# Nanobody designs against coronafacic acid dehydratase

The target was coronafacic acid dehydratase from Pseudomonas savastanoi pv. glycinea: MSLPESDKQPRAQRTMGFTELKTWLRHRHPMVYLDRVLDYEPGVQIKTLMAVSGQTDALAGHFPERAIYPASHLMQAISQSAIILFQLSTSRLAGDEVTLVGSIKSRFTRPVVPGDLVIFQLDCESLRPDFFTFSCRATVDGRSVGMLKGSLVRKSLADLGEHLW

The starting nanobody, numbered sequentially along its chain: QVQLVETGGGSVQAGDSLTLSCAASERTDNFDVLGWYRQVPGKEREPVAALIVLEMLPNYADSVEGRFTISRDNAKNTMYLRMSSLKPEDTAVYYCAAIRLTESLKLETYWGQGTQVTVSS

This is the structural model for those sequences.
């Protein structure tokens, strides 16, 4: 007897734990800013999670009375989410390939603090094998803490140095 | 115009360490990639190490992984290549590079003059 199938049944979410998501990044501790991939659709979108801990080194040297997570680290988490989606949508980076940020425009509207679970919803806007544009909304408890639009360019390290003069 | 000047090259024995420096005429934050390349006479210049500036992400050629470290000091507009456990195969002219991705998505690459590293067995 077959199981019921319905075109109304939601698609199963595609998740990655920390160990799996690290395989899509060259970043190593302490530069991996993501804790989970909550869902993804190649060529379409990725949803990621960053859990902000009070033990993070990112808060070292900040104001002791106000523990605010740096906007620069939020941007790195968004970039890592984009790098994962880009590769899922095209192919994994070859050993001599890197991604570069081609453009970036961001606005952060609320502070992120220890104890926050930051959700990054990143949507593909255009996609080519060597170029990717995207938008991202960052939320905590369903409330926007920021947004970013950007692009990634895929390049080999040899191509970066190709024109010797 | 961007100027890059390498220093720190020289002759050393296998197993030694050497640190190359590359002073830039402007802030290293102005670039998308800071890199080191090397060239043996008669061969193509090859990548050695690169730092993706925005992500603070170093990348290394397989032949130097674990032995070389790229870094920078923003206050001094300087990038570095710390080379340890040197081998005769590391003998080459080393060039620093600073690379900018323009708004039109074209690469502008600026090179230093090169510094010789010679590793004898």
């Amino acid at each position: 007897m077959s199981l019921p199938e319905s075109d109304k049944q939601p698609r199963a979410q595609r998740t990655m734990g920390f160990t799996e998501l690290k395989t899509w990044l060259r970043h190593r501790h302490p530069m991996v800013y993501l804790d989970r991939v909550l869902d993804y659709e190649p060529g379409v979108q990725i949803k990621t999670l960053m859990a902000v801990s009070g033990q993070t080194d990112a808060l070292a040297g900040h104001f002791p009375e106000r523990a605010i997570y740096p906007a620069s680290h939020l941007m790195q988490a968004i970039s890592q989410s984009a790098i994962i989606l880009f590769q899922l949508s095209t192919s994994r980076l070859a050993g001599d390939e890197v991604t570069l940020v081609g453009s970036i425009k961001s606005r952060f509207t609320r502070p992120v603090v220890p104890g926050d679970l930051v959700i990054f919803q990143l949507d593909c806007e255009s996609l080519r094998p060597d170029f990717f544009t995207f938008s991202c909304r960052a939320t905590v408890d369903g409330r926007s803490v920021g947004m970013l639009k950007g692009s990634l360019v895929r390049k080999s390290l040899a191509d970066l140095g190709e024109h010797l003069w | 115009q961007v100027q890059l000047v390498e220093t720190g090259g020289g002759s050393v024995q296998a197993g030694d360490s050497l640190t190359l420096s590359c002073a830039a005429s402007e802030r290293t934050d102005n670039f998308d990639v800071l890199g080191w390349y090397r060239q043996v006479p008669g061969k193509e210049r090859e990548p050695v190490a690169a730092l993706i500036v925005l992500e603070m992400l170093p990348n290394y050629a397989d032949s130097v992984e674990g032995r070389f470290t790229i870094s920078r000091d923003n206050a001094k507009n300087t990038m570095y290549l710390r080379m340890s456990s040197l081998k005769p195969e590391d003998t080459a002219v080393y060039y620093c590079a600073a690379i900018r991705l323009t708004e039109s998505l074209k690469l502008e690459t600026y090179w230093g003059q090169g510094t010789q590293v010679t590793v004898s067995s």

All structures and effects were computed, with outcomes drawn from comparing predicted interfaces rather than from measurements.

## The CDR loops and the target's strands

D32Y+L54V+L105S was predicted to be severely damaging relative to the starting nanobody, which remained the current lead. Originally, CDR1's Asp32 grazed target Leu100 and Val101, CDR2's Leu54 rested against Val101, and CDR3's Leu105 covered target Phe131 and Val153. The mutant could not be placed reliably, so lost hydrophobic contact was only a possible cause.

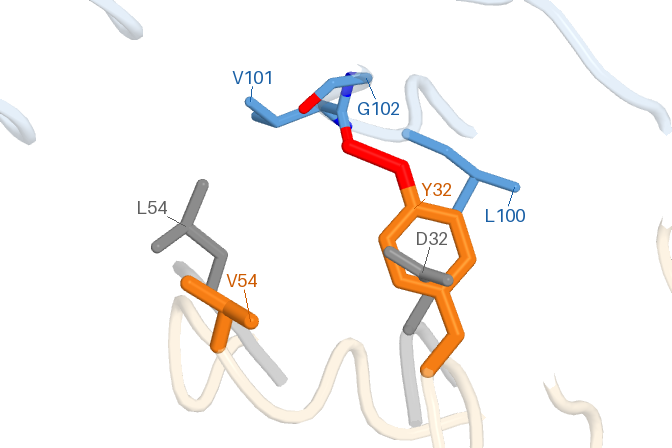
D32Y and L54V near target Leu100, Val101 and Gly102, with old side chains in gray, new ones in orange and target residues in blue. These views use one predicted model apiece and draw its polar contacts as dashes; a bond that most other predictions lack is treated as absent in the text.

D32G+L105Y was predicted to be tolerated, without displacing the lead. Binder Gly32 still brushed target Leu100, while binder Tyr105 kept target Phe131 but lost Val153. The nanobody repositioned, giving up framework contacts with target Leu157 and gaining others with Trp165, perhaps an even exchange.

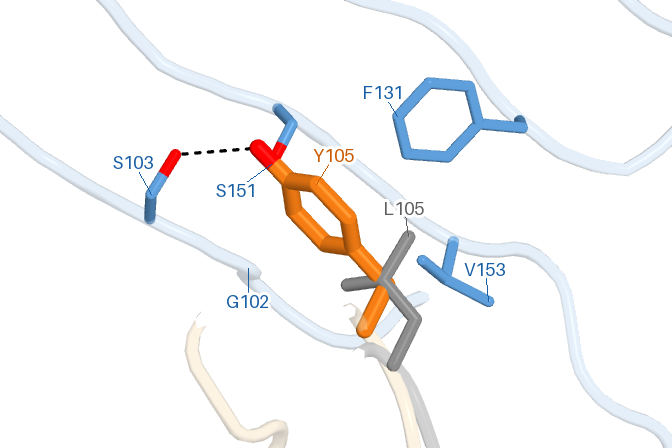
L105Y beside target Phe131, Ser151 and Val153.

The prediction for I52M+L57F+L105V was also neutral, and it was set aside. In CDR2, Met52 retained the contacts with target Val98 and Leu100, while Phe57 kept target Arg26 but not His27. Binder Val105 reached only target Phe131, and binder Glu55 lost its hydrogen bonds to target His27 and Ser79. These positions seemed to allow some hydrophobic variation.

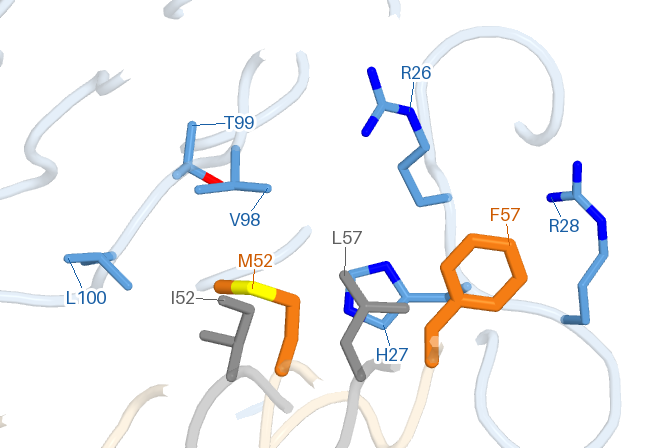
I52M and L57F with target Arg26, His27, Val98 and Leu100.

## CDR2 and the adjoining helices

E55D+N59D was predicted to be damaging and was dropped. In the lead, binder Glu55 hydrogen-bonded to target His27 and Ser79, and binder Asn59 to target Arg26. The mutations shortened one side chain and charged the other, but no dependable binding mode emerged to show which mattered.

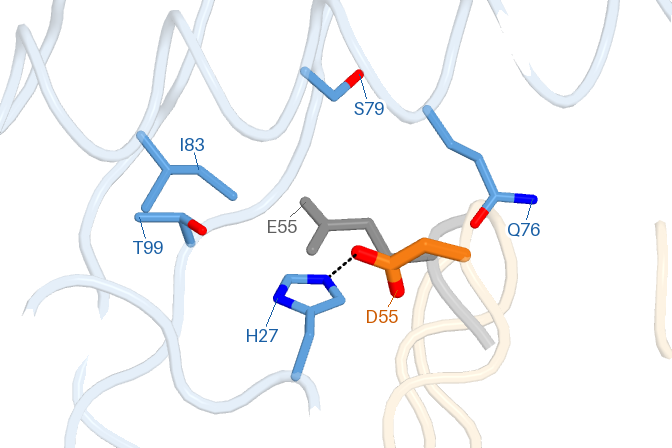
E55D near target His27, Gln76 and Ser79.

I52L+P58T was predicted to be strongly advantageous and became the current lead. Binder Leu52 met target Val98 and Leu100 just as isoleucine had, and position 58 made no consistent contact with either side chain, so direct contacts did not explain the gain. Replacing proline may have relaxed CDR2, whose Glu55 now touched target Leu100 and hydrogen-bonded to the Val101 backbone.

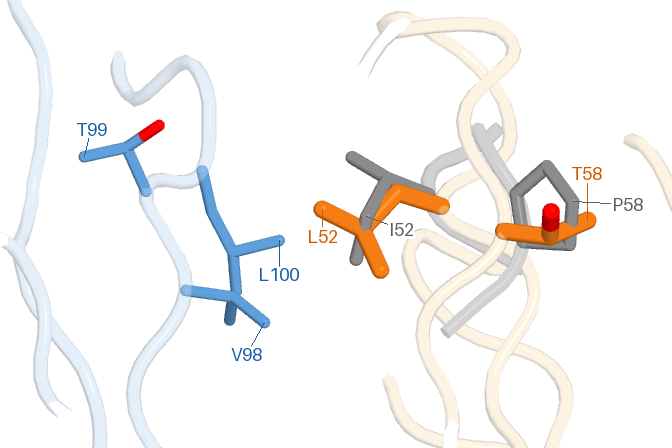
I52L and P58T with target Val98, Thr99 and Leu100.

L52I+V53L+L54F was predicted to be advantageous and took over as lead, retaining P58T. The restored binder Ile52 touched only target Val98, and position 53 stayed out of contact. Binder Phe54 preserved a backbone hydrogen bond to target Gln76 and added a ring against target Met75, Val101 and Ile104. Filling this hydrophobic pocket between helix and strand was a plausible, though not isolated, cause.

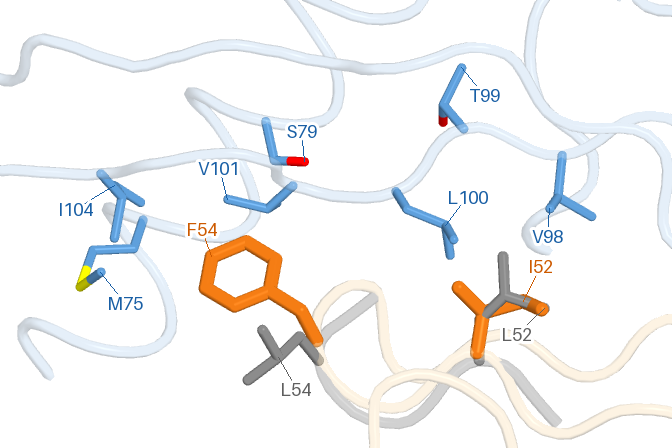
L54F and L52I with target Met75, Val98, Val101 and Ile104.

L53V+F54L+M56F was rejected, having been predicted to be very damaging. Binder Val53 remained clear of the target, and binder Phe56 touched target Met31 and Gln76 as methionine had. Binder Leu54 kept target Val101 but lost Met75 and Ile104, suggesting an underfilled pocket, although the bulkier Phe56 could also have contributed.

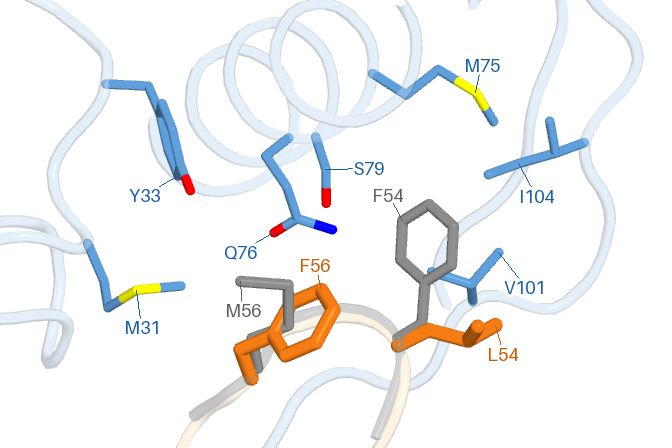
F54L and M56F with target Met31, Met75, Gln76, Val101 and Ile104.

## CDR3, CDR2 and the hydrophobic surface

For F54I+L101W+T109N, the predicted effect was strongly damaging, and the lead stood. Binder Ile54 did not reach target Met75 or Ile104. In CDR3, Trp101 traded target Leu100 for Gly102 and a hydrogen bond to the Val101 backbone, while Asn109 replaced side-chain packing against target Leu160 with a bond to its backbone. Binder Leu105 also left target Phe131 and Val153. The new polar contacts apparently could not offset the lost hydrophobic ones.

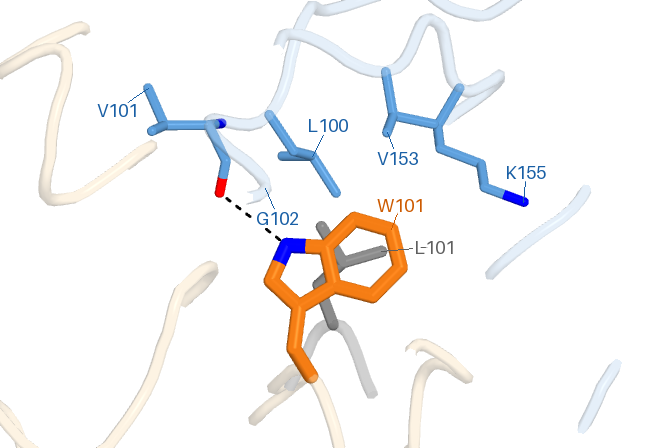
L101W beside target Leu100, Val101, Gly102 and Val153.

E55D+N59S+I99R was predicted to be tolerated but was not adopted. Binder Asp55 bonded to target His27 without glutamate's reach to Thr99 and Ile83, and binder Ser59 lost the bond to target Arg26. In CDR3, Arg99 exchanged packing against target Leu160 for hydrogen bonds to the Leu157 and Asp159 backbones, possibly compensating. Aspartate at binder position 55 was thus acceptable in this setting.

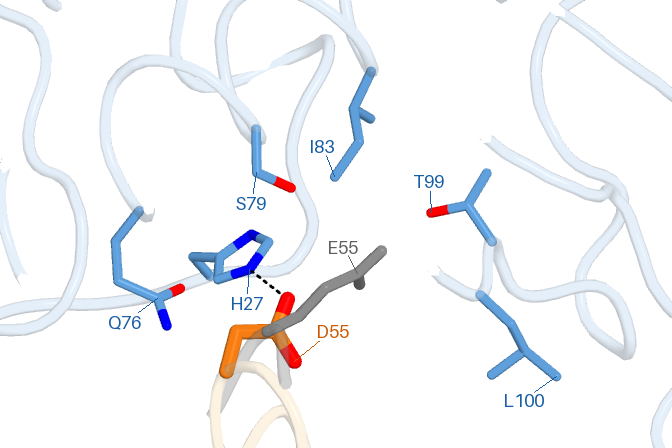
E55D with target His27, Ile83 and Thr99.

F54T+L107F was predicted to be heavily damaging and was discarded. CDR3's Phe107 extended beyond target Lys155 to Leu100, Val153 and Leu160, but binder Leu101 and Leu105 each lost some contact. The small, polar binder Thr54 gave up target Met75 and Ile104, and extra packing elsewhere did not appear to substitute for that pocket.

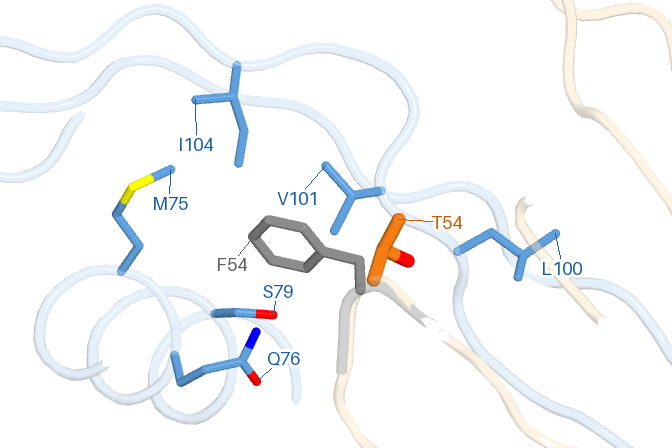
F54T with target Met75, Val101 and Ile104.

V33I+I52T+L101T left the lead in place too, with a severely damaging predicted effect. CDR1's Ile33 kept target Leu100 but lost Leu157, and binder Thr52 set a polar group by target Val98. Binder Thr101 lost target Val153 and only skimmed Leu100. Although binder Phe54 was retained, weaker hydrophobic coverage of the strands probably proved costly.

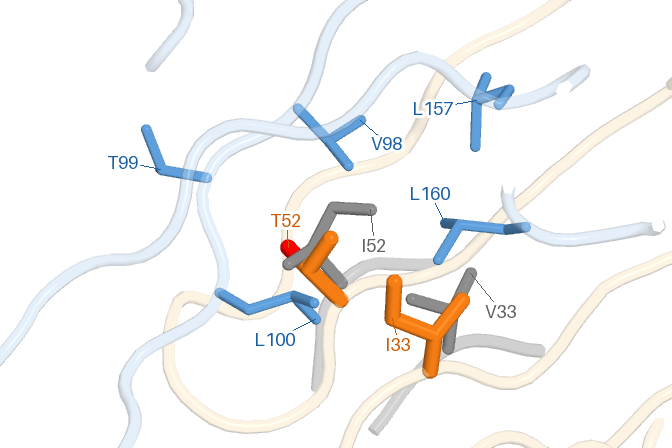
I52T and V33I with target Val98, Leu100 and Leu157.

## The Met75 pocket and its surroundings

F54W+L57F+L107R was predicted to be very damaging and was not kept. Binder Trp54 filled the pocket and also touched target Gln76 and Ser79, while binder Phe57 added target Val98 to Arg26 and His27. Binder Arg107 left target Lys155 for the segment around Leu160, and binder Leu105 lost its backbone bond to Lys155. Charge repulsion was conceivable, but the largely richer contacts gave no clear explanation.

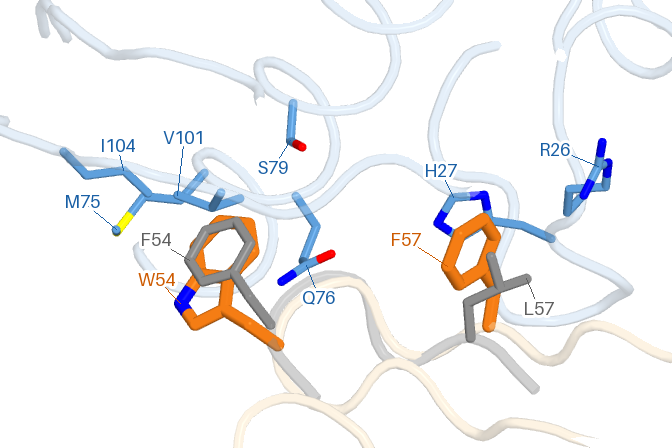
F54W and L57F with target Arg26, His27, Met75, Ser79 and Ile104.

F54W+E55D, by contrast, was predicted to be tolerated, leaving the lead unchanged. Binder Trp54 held target Met75, Val101 and Ile104 and hydrogen-bonded to Ser79, while binder Asp55 traded target Ile83 and Thr99 for closer contact with His27. The pocket seemed to accept tryptophan, and L57F had appeared in an earlier neutral design, which cast suspicion on L107R in the preceding one.

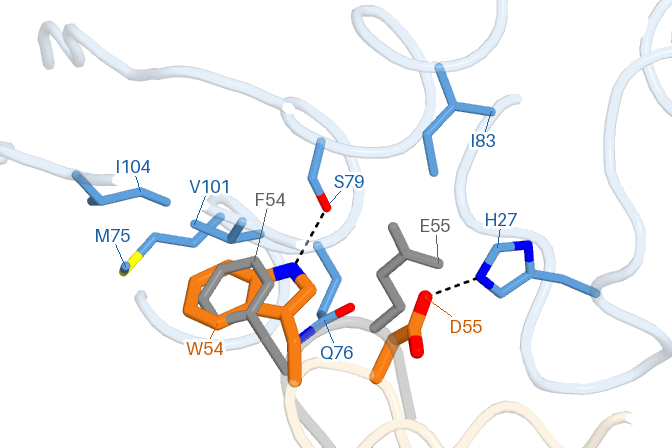
F54W and E55D with target His27, Met75, Ser79, Val101 and Ile104.

D32N+F54L+K106D was predicted to be damaging and went no further. Binder Asn32 touched target Leu100 and bonded to the Val101 backbone, while CDR3's Asp106 lost lysine's faint contact with target Lys155. The nanobody settled differently, with Leu54 moving from target Met75 and Ile104 toward Ile83 and Thr99, and framework Tyr37 leaving target Leu157 and Leu160. Losing the ring may have loosened an anchor.

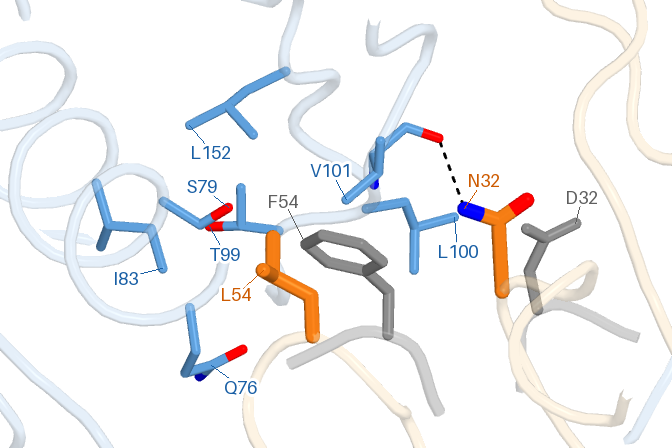
F54L and D32N with target Ile83, Thr99, Leu100 and Val101.

Predicted to be strongly damaging, F54Q+L57Q+L105N was also rejected. The nanobody moved, leaving its Gln54 against only target Val101 and its Gln57 against only target Arg26. Binder Asn105 kept target Phe131 and bonded to Ser151 and the Ser103 backbone, but lost Val153 and Lys155. Polar amides seemed poor replacements for these hydrophobic side chains.

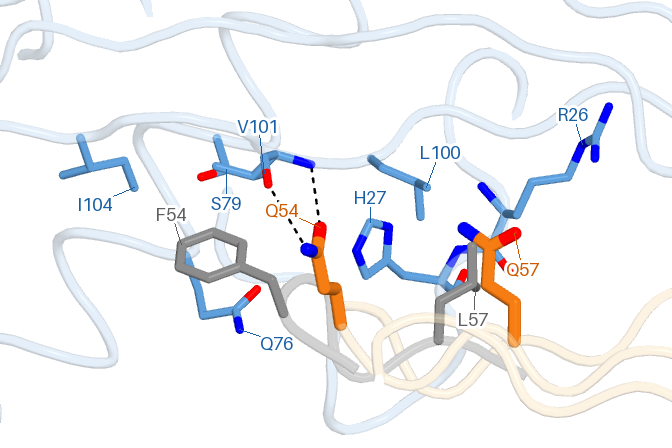
F54Q and L57Q with target Arg26, His27, Gln76, Val101 and Ile104.

## What the predictions favored

The best design carried V53L+L54F+P58T and had a confidently modelled interface, predicted to be far better than the starting one: QVQLVETGGGSVQAGDSLTLSCAASERTDNFDVLGWYRQVPGKEREPVAALILFEMLTNYADSVEGRFTISRDNAKNTMYLRMSSLKPEDTAVYYCAAIRLTESLKLETYWGQGTQVTVSS

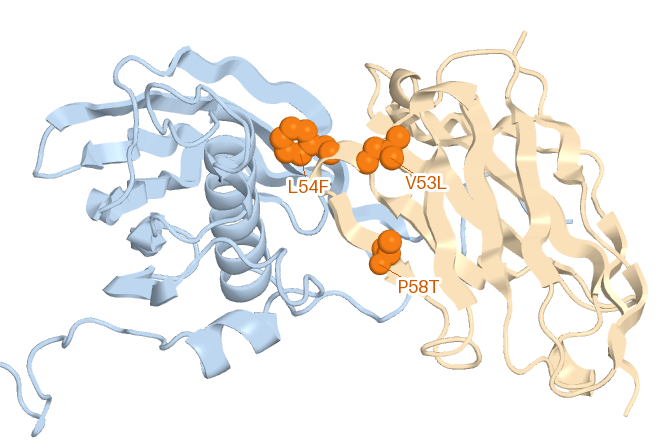
The whole final complex, with the target in pale blue, the binder in pale orange and side chains that differ from the start as orange spheres.

Because mutations were always combined, preferences at single positions remained inferences. The clearest was for a large aromatic at binder position 54, phenylalanine or possibly tryptophan, against target Met75, Val101 and Ile104. Once phenylalanine was present, every design with a smaller or polar replacement fared worse. Binder Thr58 accompanied the largest gain without touching the target.

The predictions also favored hydrophobic binder side chains along the target's strands: Val33 on Leu100, Ile52 on Val98, Leu101 on Leu100 and Val153, and Leu105 on Phe131 and Val153. Binder Leu57 lay against target Arg26 and His27, while framework Tyr37 and Trp111 met target Leu160. Binder positions 55, 59 and 99 appeared more adaptable, accepting aspartate, serine and arginine together.

The predictions argued against combinations that emptied the pocket, put small polar or amide side chains at binder positions 52, 57, 101 or 105, or placed arginine or phenylalanine at 107. Added hydrogen bonds seldom appeared to repay lost hydrophobic packing.